Reading a nanobody interface with acetolactate synthase

The target is acetolactate synthase from Acidobacteriota, possibly a single domain of the protein. The binder is a nanobody, numbered sequentially along its chain. All structures and binding outcomes here come from computation, not measurement.

Target sequence: MPKATQFTLSHEDRPGMLAHTAKVLGAANVNILACLTTTSAGEGVTHLIVDNADRAKKALASAGLSYTETDVLQVELRNIPGALGEFASKLAEKDINITLGYQTAAKSSKKASVVLAVSDLDQAADIR

Starting binder: EVQLVESGGGLVQAGGSLRLSCVASGITISDDVMAWYRQPPGNERDWVATIYLDIPHYADSVKGRFTVSRDNAKNTLYLQMNSLEPEDTATYYCWDIERNIWGQGTLVTVSS

Folding the sequences together gives this model.
């Protein structure tokens, strides 16, 4: 239940790369629920969580955009101070490493969505 | 009326070159994600190249031989095809991905 598919695209570190991917997905009526774009050593990487993975695959392939898929933890936490730290502490107690993390929440929202790539997804998915 | 019209196809010997054009009318394509596809005889349409702004992507089978570009002042998308092989024989289509508009296609025949 708390598992999601993350799409990862590597691209040049140039203006317009996120816009390119987002426009392709938007044309296919795929909503981006969370995204993280980073750069390192001149190479850009974009990670995405979408509302329809099958449509996203088709849209990206039709536009010639290469991607990989990774199963990640996606959890809903209360949007309050300390909530992420408490959850992350539970992962640490189980020796579960977080290799990538990003959080999305509107300022007025009572809930936050957190995406975590972890070393043991099955064990992480059982944590409350 | 919104149209994409391809031109520049024809018969060419293997090793030759052709430049395809896709002229847009009724829309401005400068900020759109644009693609070239091809449909070999009796086969499905295959992706060839995609461009957004001046950033291209190519299918492995054409990488290094084909170049996609555009001229925003002429509202035109181009496909420069070099070192053509008989396997490149197909009807070539341009596609405005964001608007889901296809051209009618232009036939390229590469003879051995």
């Amino acid at each position: 239940m708390p598992k999601a598919t993350q799409f990862t695209l590597s691209h040049e570190d140039r203006p317009g790369m996120l816009a390119h991917t987002a426009k392709v997905l938007g044309a296919a009526n795929v909503n981006i629920l969370a995204c993280l774009t980073t750069t390192s050593a001149g190479e850009g990487v974009t990670h995405l969580i979408v509302d329809n993975a099958d449509r996203a695959k088709k849209a990206l392939a039709s536009a010639g955009l290469s991607y990989t898929e990774t199963d990640v933890l996606q959890v809903e936490l209360r949007n309050i101070p300390g909530a992420l730290g408490e959850f992350a502490s539970k992962l640490a107690e189980k020796d579960i490493n977080i290799t990538l993390g990003y959080q999305t929440a509107a300022k007025s929202s009572k809930k936050a969505s957190v995406v975590l790539a972890v070393s043991d997804l099955d064990q992480a998915a059982d944590i409350r | 009326e919104v149209q994409l019209v391809e031109s520049g196809g024809g018969l060419v010997q293997a090793g030759g070159s052709l430049r395809l054009s896709c002229v847009a009318s009724g829309i401005t394509i400068s900020d759109d994600v644009m693609a070239w596809y091809r449909q070999p005889p009796g086969n499905e349409r295959d992706w060839v190249a995609t461009i957004y702004l001046d950033i291209p992507h190519y299918a492995d089978s054409v990488k290094g031989r084909f170049t996609v570009s555009r001229d925003n002042a002429k509202n035109t998308l181009y496909l420069q095809m070099n070192s053509l092989e008989p396997e490149d024989t197909a009807t070539y289509y341009c596609w405005d991905i964001e608007r889901n508009i296809w051209g009618q296609g232009t036939l390229v025949t590469v003879s051995s």

The target's site spans two stretches. One runs from loop residues Arg14, Pro15 and Gly16 into a helix bearing Met17, Ala19, His20, Lys23, Val24 and Ala27. The other comprises helical Ser62 and Ala63 and loop residues Gly64 and Leu65. Every substitution is made in the binder, and each variant is compared with the working design, the best so far, beginning with the starting binder.

1. What would you expect from Y52P? Result: Expect much weaker predicted binding. The binder's Tyr52, in CDR2, lies against target Gly16, Ala19, His20 and Lys23. With proline, no reliable binding arrangement emerges. Proline removes the broad ring and constrains the backbone, and either could be costly. Tyr52 stays.

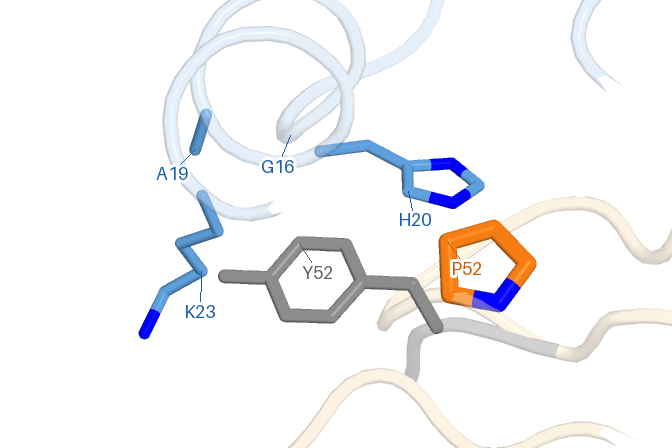
Y52P overlaid on the earlier pose near target Gly16, Ala19, His20 and Lys23, with the old side chain gray, the new one orange and target residues blue. Here and below, any dashes link polar atoms that lie close in one sampled model; the text goes by what most predictions agree on, which may be fewer bonds.

2. Can you tell how binding shifts, if at all, with E98D? Result: Predicted binding shifts sharply downward. Glu98, in the binder's CDR3, both rests against target Lys23 and forms a salt bridge with it. The aspartate variant cannot be placed with confidence. Since the charge is unchanged, the missing methylene probably matters for fit. Glu98 is retained.

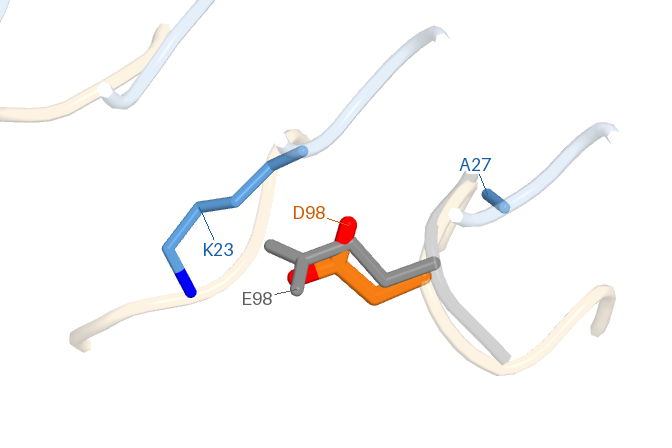
E98D overlaid on the earlier pose, with target Lys23 and Ala27.

3. Pick the word for binding with H57F: stronger or weaker? Result: Much weaker, as modelled. The binder's CDR2 residue His57 touches target Leu65. Phenylalanine might seem a natural partner for leucine, yet the complex becomes uncertain. Its extra bulk or lack of hydrogen-bonding atoms may be responsible, so the working design keeps histidine.

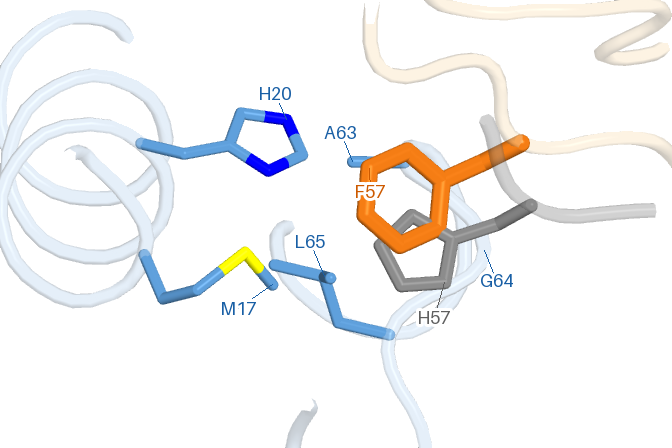
H57F beside target Met17, His20 and Leu65.

4. What is your verdict on T50A with E98Q: help, hindrance or neither? Result: A large predicted hindrance. Thr50, in the binder's CDR2, contacts target Ala63 and hydrogen-bonds to its backbone. Alanine has no hydroxyl, while glutamine at binder position 98 cannot form a salt bridge with target Lys23. No dependable pose remains, and we cannot divide the blame. Both substitutions are dropped.

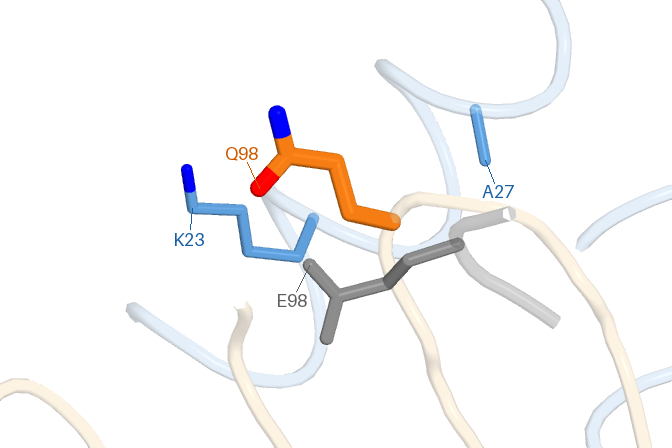
E98Q beside target Lys23 and Ala27.

5. Does I55D improve binding, or is it a liability? Result: It is a major predicted liability. The binder's Ile55, in CDR2, nestles against target Arg14 and Met17. An acid near arginine sounds attractive, but this variant finds no convincing placement. The position seems to need nonpolar contact, so isoleucine stays.

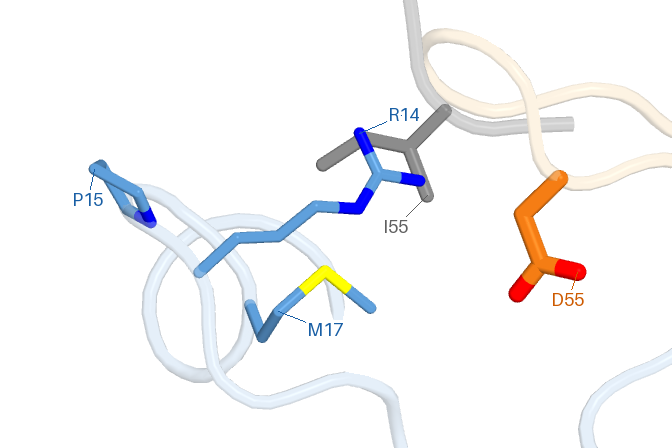
I55D beside target Arg14, Pro15 and Met17.

6. What would you expect from T50M? Result: Expect far weaker computed binding. Methionine lacks the hydroxyl of the binder's Thr50, the likely partner of the target's Ala63 backbone, and it needs more room. The pose becomes unreliable, perhaps for both reasons. Threonine is kept.

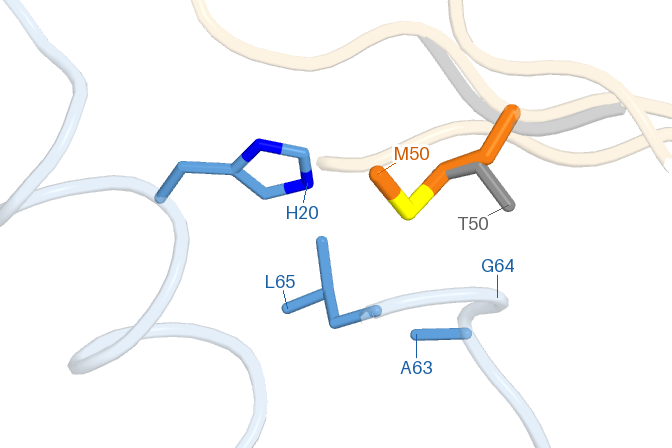
T50M overlaid on the earlier pose, with target His20, Ala63, Gly64 and Leu65.

7. How does binding shift, if at all, with R99N? Result: The prediction hardly shifts. Neither arginine nor asparagine at this binder CDR3 position keeps steady contact with the target, which may explain why losing the charge matters so little. The working design is unchanged.

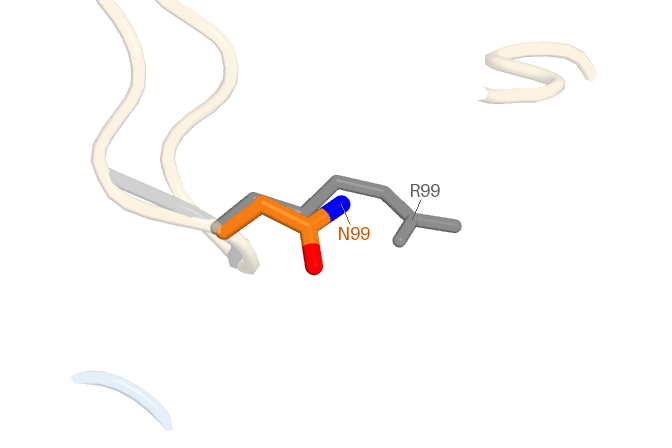
R99N, with no target residue near enough to draw.

8. Is binding stronger or weaker with Y52F and I55L? Result: Stronger, by prediction. The binder's Phe52 covers target Gly16, Ala19, His20 and Lys23 just as tyrosine does, suggesting that the hydroxyl is dispensable. Binder Leu55 keeps isoleucine's contacts with target Arg14 and Met17 and adds Gly16. Both offer nonpolar surface to the start of the helix, but neither can be credited alone. The pair enters the working design.

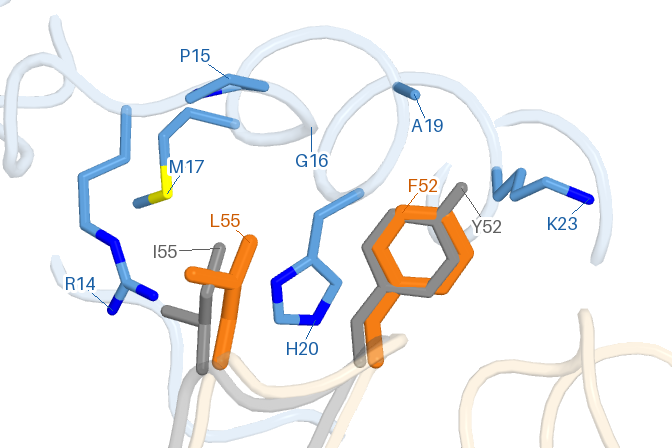
Y52F and I55L beside target Arg14, Gly16, Met17, Ala19, His20 and Lys23.

9. Would you call F52Q a help, a hindrance or neither? Result: A severe hindrance in the model. Glutamine replaces the binder's flat ring over target Gly16, Ala19, His20 and Lys23 with a flexible polar chain, and no trustworthy complex results. Together with proline, this suggests that the patch favors an aromatic cover. Phe52 stays.

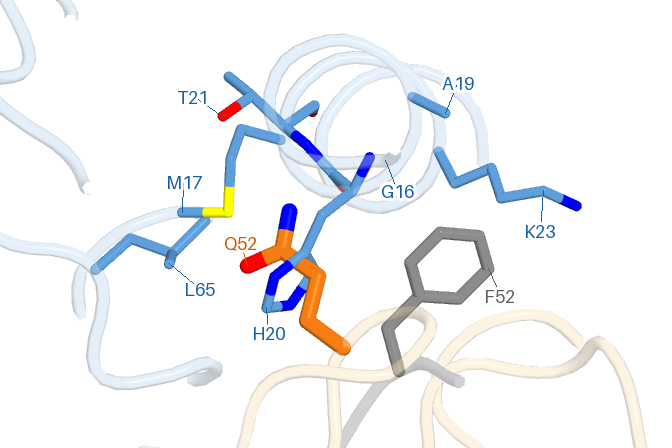
F52Q overlaid on the earlier pose, with target Gly16, Ala19, His20 and Lys23.

10. Does P56T with R99K improve binding, or is it a liability? Result: It improves predicted binding. Neither binder position, 56 in CDR2 or 99 in CDR3, makes lasting contact with the target before or after, so contacts do not explain the gain. Removing proline might let CDR2 settle differently, but that is conjecture. Both substitutions are carried forward.

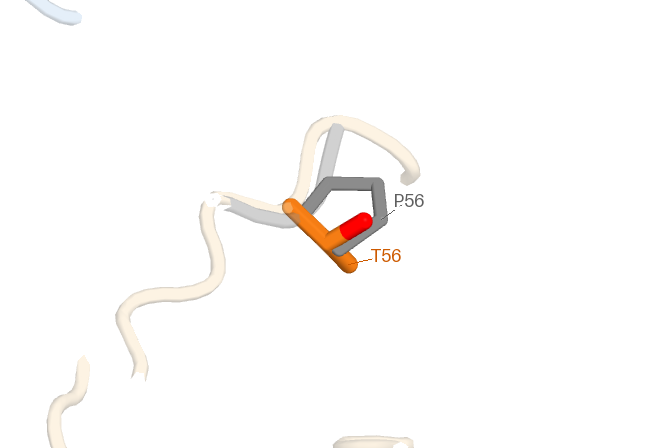
P56T, with no target residue near enough to draw.

11. What would you expect from H57S with E98D? Result: Expect weaker predicted binding. By now the binder's His57 hydrogen-bonds to target His20 as well as touching Leu65. Serine loses both interactions and only grazes target Ala63 and Gly64. Binder Asp98 keeps the salt bridge to target Lys23 but loses glutamate's packing, so charge pairing seems to be only part of that job. Binder Asp31, in CDR1, gains a backbone hydrogen bond with the same lysine, evidently too little compensation. Neither substitution is kept.

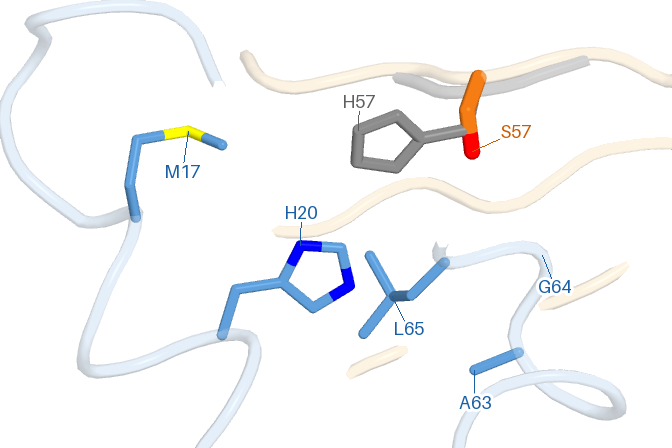
H57S beside target His20, Ala63, Gly64 and Leu65.

12. Can you say which way binding shifts, if at all, with L55E? Result: Steeply downward, in the prediction. The binder's Leu55 sits against target Arg14, Gly16 and Met17, whereas glutamate leaves the pose unresolved. Acids of both lengths fare badly here, perhaps because covering a charge costs more than the nearby arginine repays. The working design keeps leucine.

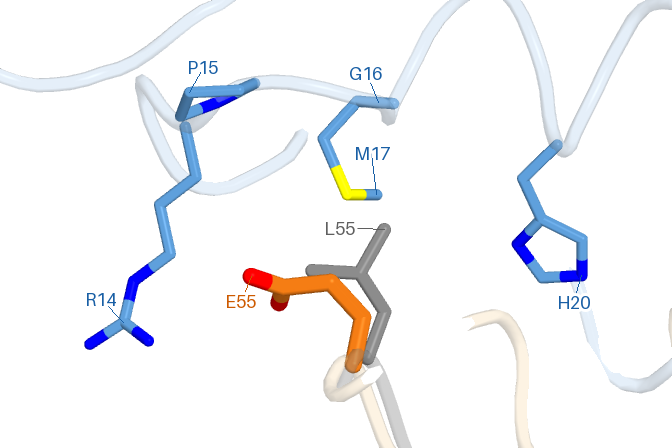
L55E beside target Arg14, Gly16 and Met17.

13. Stronger or weaker with L55I? Result: Stronger, as computed. Restoring the binder's original isoleucine preserves contact with target Gly16 and Met17 and gives up Arg14. Meanwhile, binder Asp31 gains a backbone hydrogen bond with target Lys23. A different branching pattern may subtly reseat the binder. This also hints that Phe52 drives the gain in variant 8, although the background has since changed. Ile55 joins the working design.

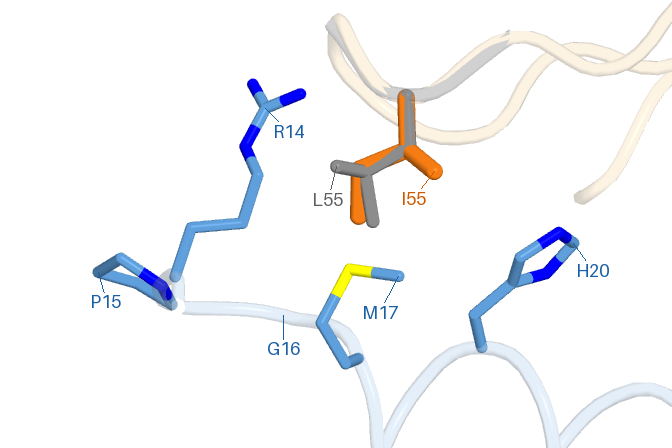
L55I beside target Arg14, Gly16 and Met17.

14. What is your verdict on V33Q: help, hindrance or neither? Result: A large computed hindrance. Val33, in the binder's CDR1, fits against target His20, Lys23 and Val24. With the longer, polar glutamine, no credible pose is found, suggesting a snug spot suited to a compact nonpolar group. Valine remains.

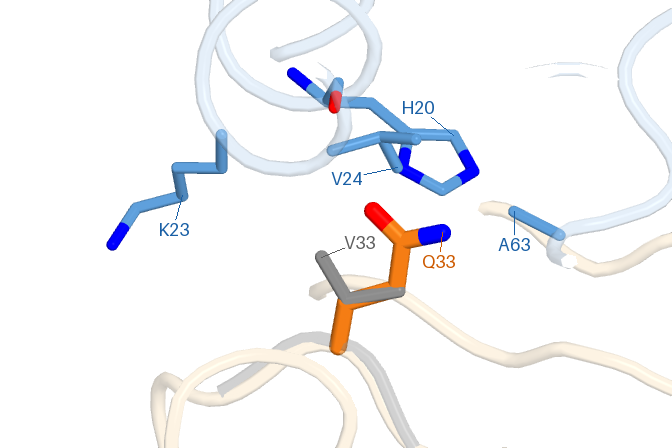
V33Q overlaid on the earlier pose, with target His20, Lys23 and Val24.

15. Does V33T with D54E improve binding, or is it a liability? Result: It is a predicted liability. The binder's Thr33, though shaped like valine, touches only target His20, losing Lys23 and Val24. In CDR2, binder Glu54 preserves aspartate's salt bridge with target Arg14. Elsewhere, binder Thr50 gains packing with target Ala63 and binder Ile55 with target His20, but binder Asp31 loses its backbone hydrogen bond. The contacts point toward position 33, without isolating it. Both substitutions are set aside.

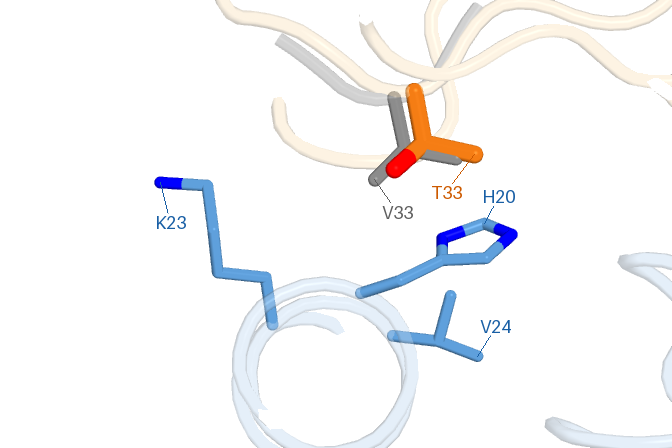
V33T beside target His20, Lys23 and Val24.

16. What would you expect from V33L with T50F? Result: Expect much weaker modelled binding. Leucine enlarges the binder side chain facing target His20, Lys23 and Val24, while phenylalanine puts a bulky ring where binder Thr50 hydrogen-bonds to the target's Ala63 backbone. The variant has no well-defined placement. Crowding at either position or loss of that bond could explain this, and neither substitution is adopted.

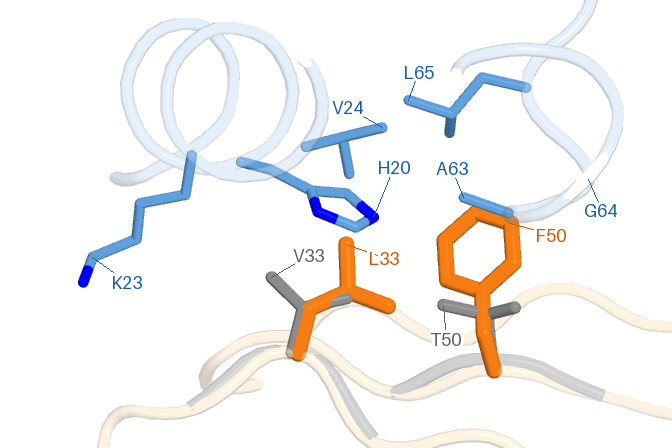
V33L and T50F overlaid on the earlier pose, with target His20, Lys23, Val24 and Ala63.

The best design overall is variant 13, which differs from the start by Y52F, P56T and R99K. Its predicted binding is far better than the starting binder's, and its interface is modelled with confidence.

Final binder: EVQLVESGGGLVQAGGSLRLSCVASGITISDDVMAWYRQPPGNERDWVATIFLDITHYADSVKGRFTVSRDNAKNTLYLQMNSLEPEDTATYYCWDIEKNIWGQGTLVTVSS

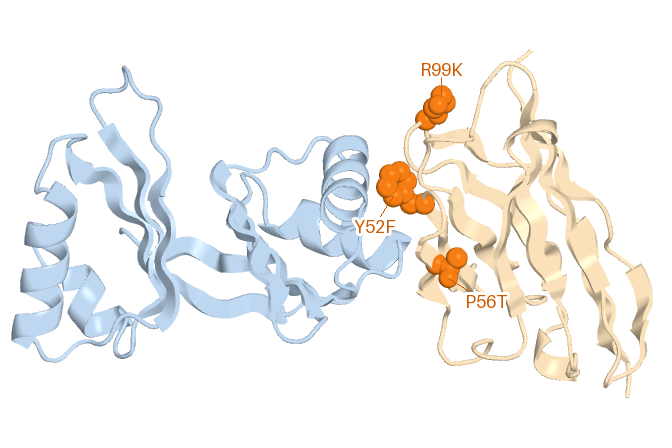
The final complex, with the target pale blue, the binder pale orange and side chains that differ from the start as orange spheres.

What, then, does this target want? Along its Met17 to Val24 helix, the predictions favor a binder with an aromatic ring at 52, a branched nonpolar side chain at 55, preferably isoleucine, and a compact valine at 33. They favor acids facing the target's basic residues: binder Asp54 for Arg14, and binder Glu98 for Lys23, where length seems to count alongside charge. Binder His57 suits target His20 and Leu65, and binder Thr50 suits the target's Ala63 backbone.

The binder's Tyr37, Trp47, Trp95 and Ile97 hold the target's Ser62 to Gly64 stretch, and binder Asp31 hydrogen-bonds to target Lys23, though none of these binder positions is varied here. Binder Thr56 and Lys99 are favored as a pair despite making no steady contact. The predictions argue against acids at binder position 55, proline or glutamine at 52, longer or polar side chains at 33, phenylalanine or serine at 57, shortening or neutralizing Glu98, and giving up the small hydroxyl-bearing side chain at 50.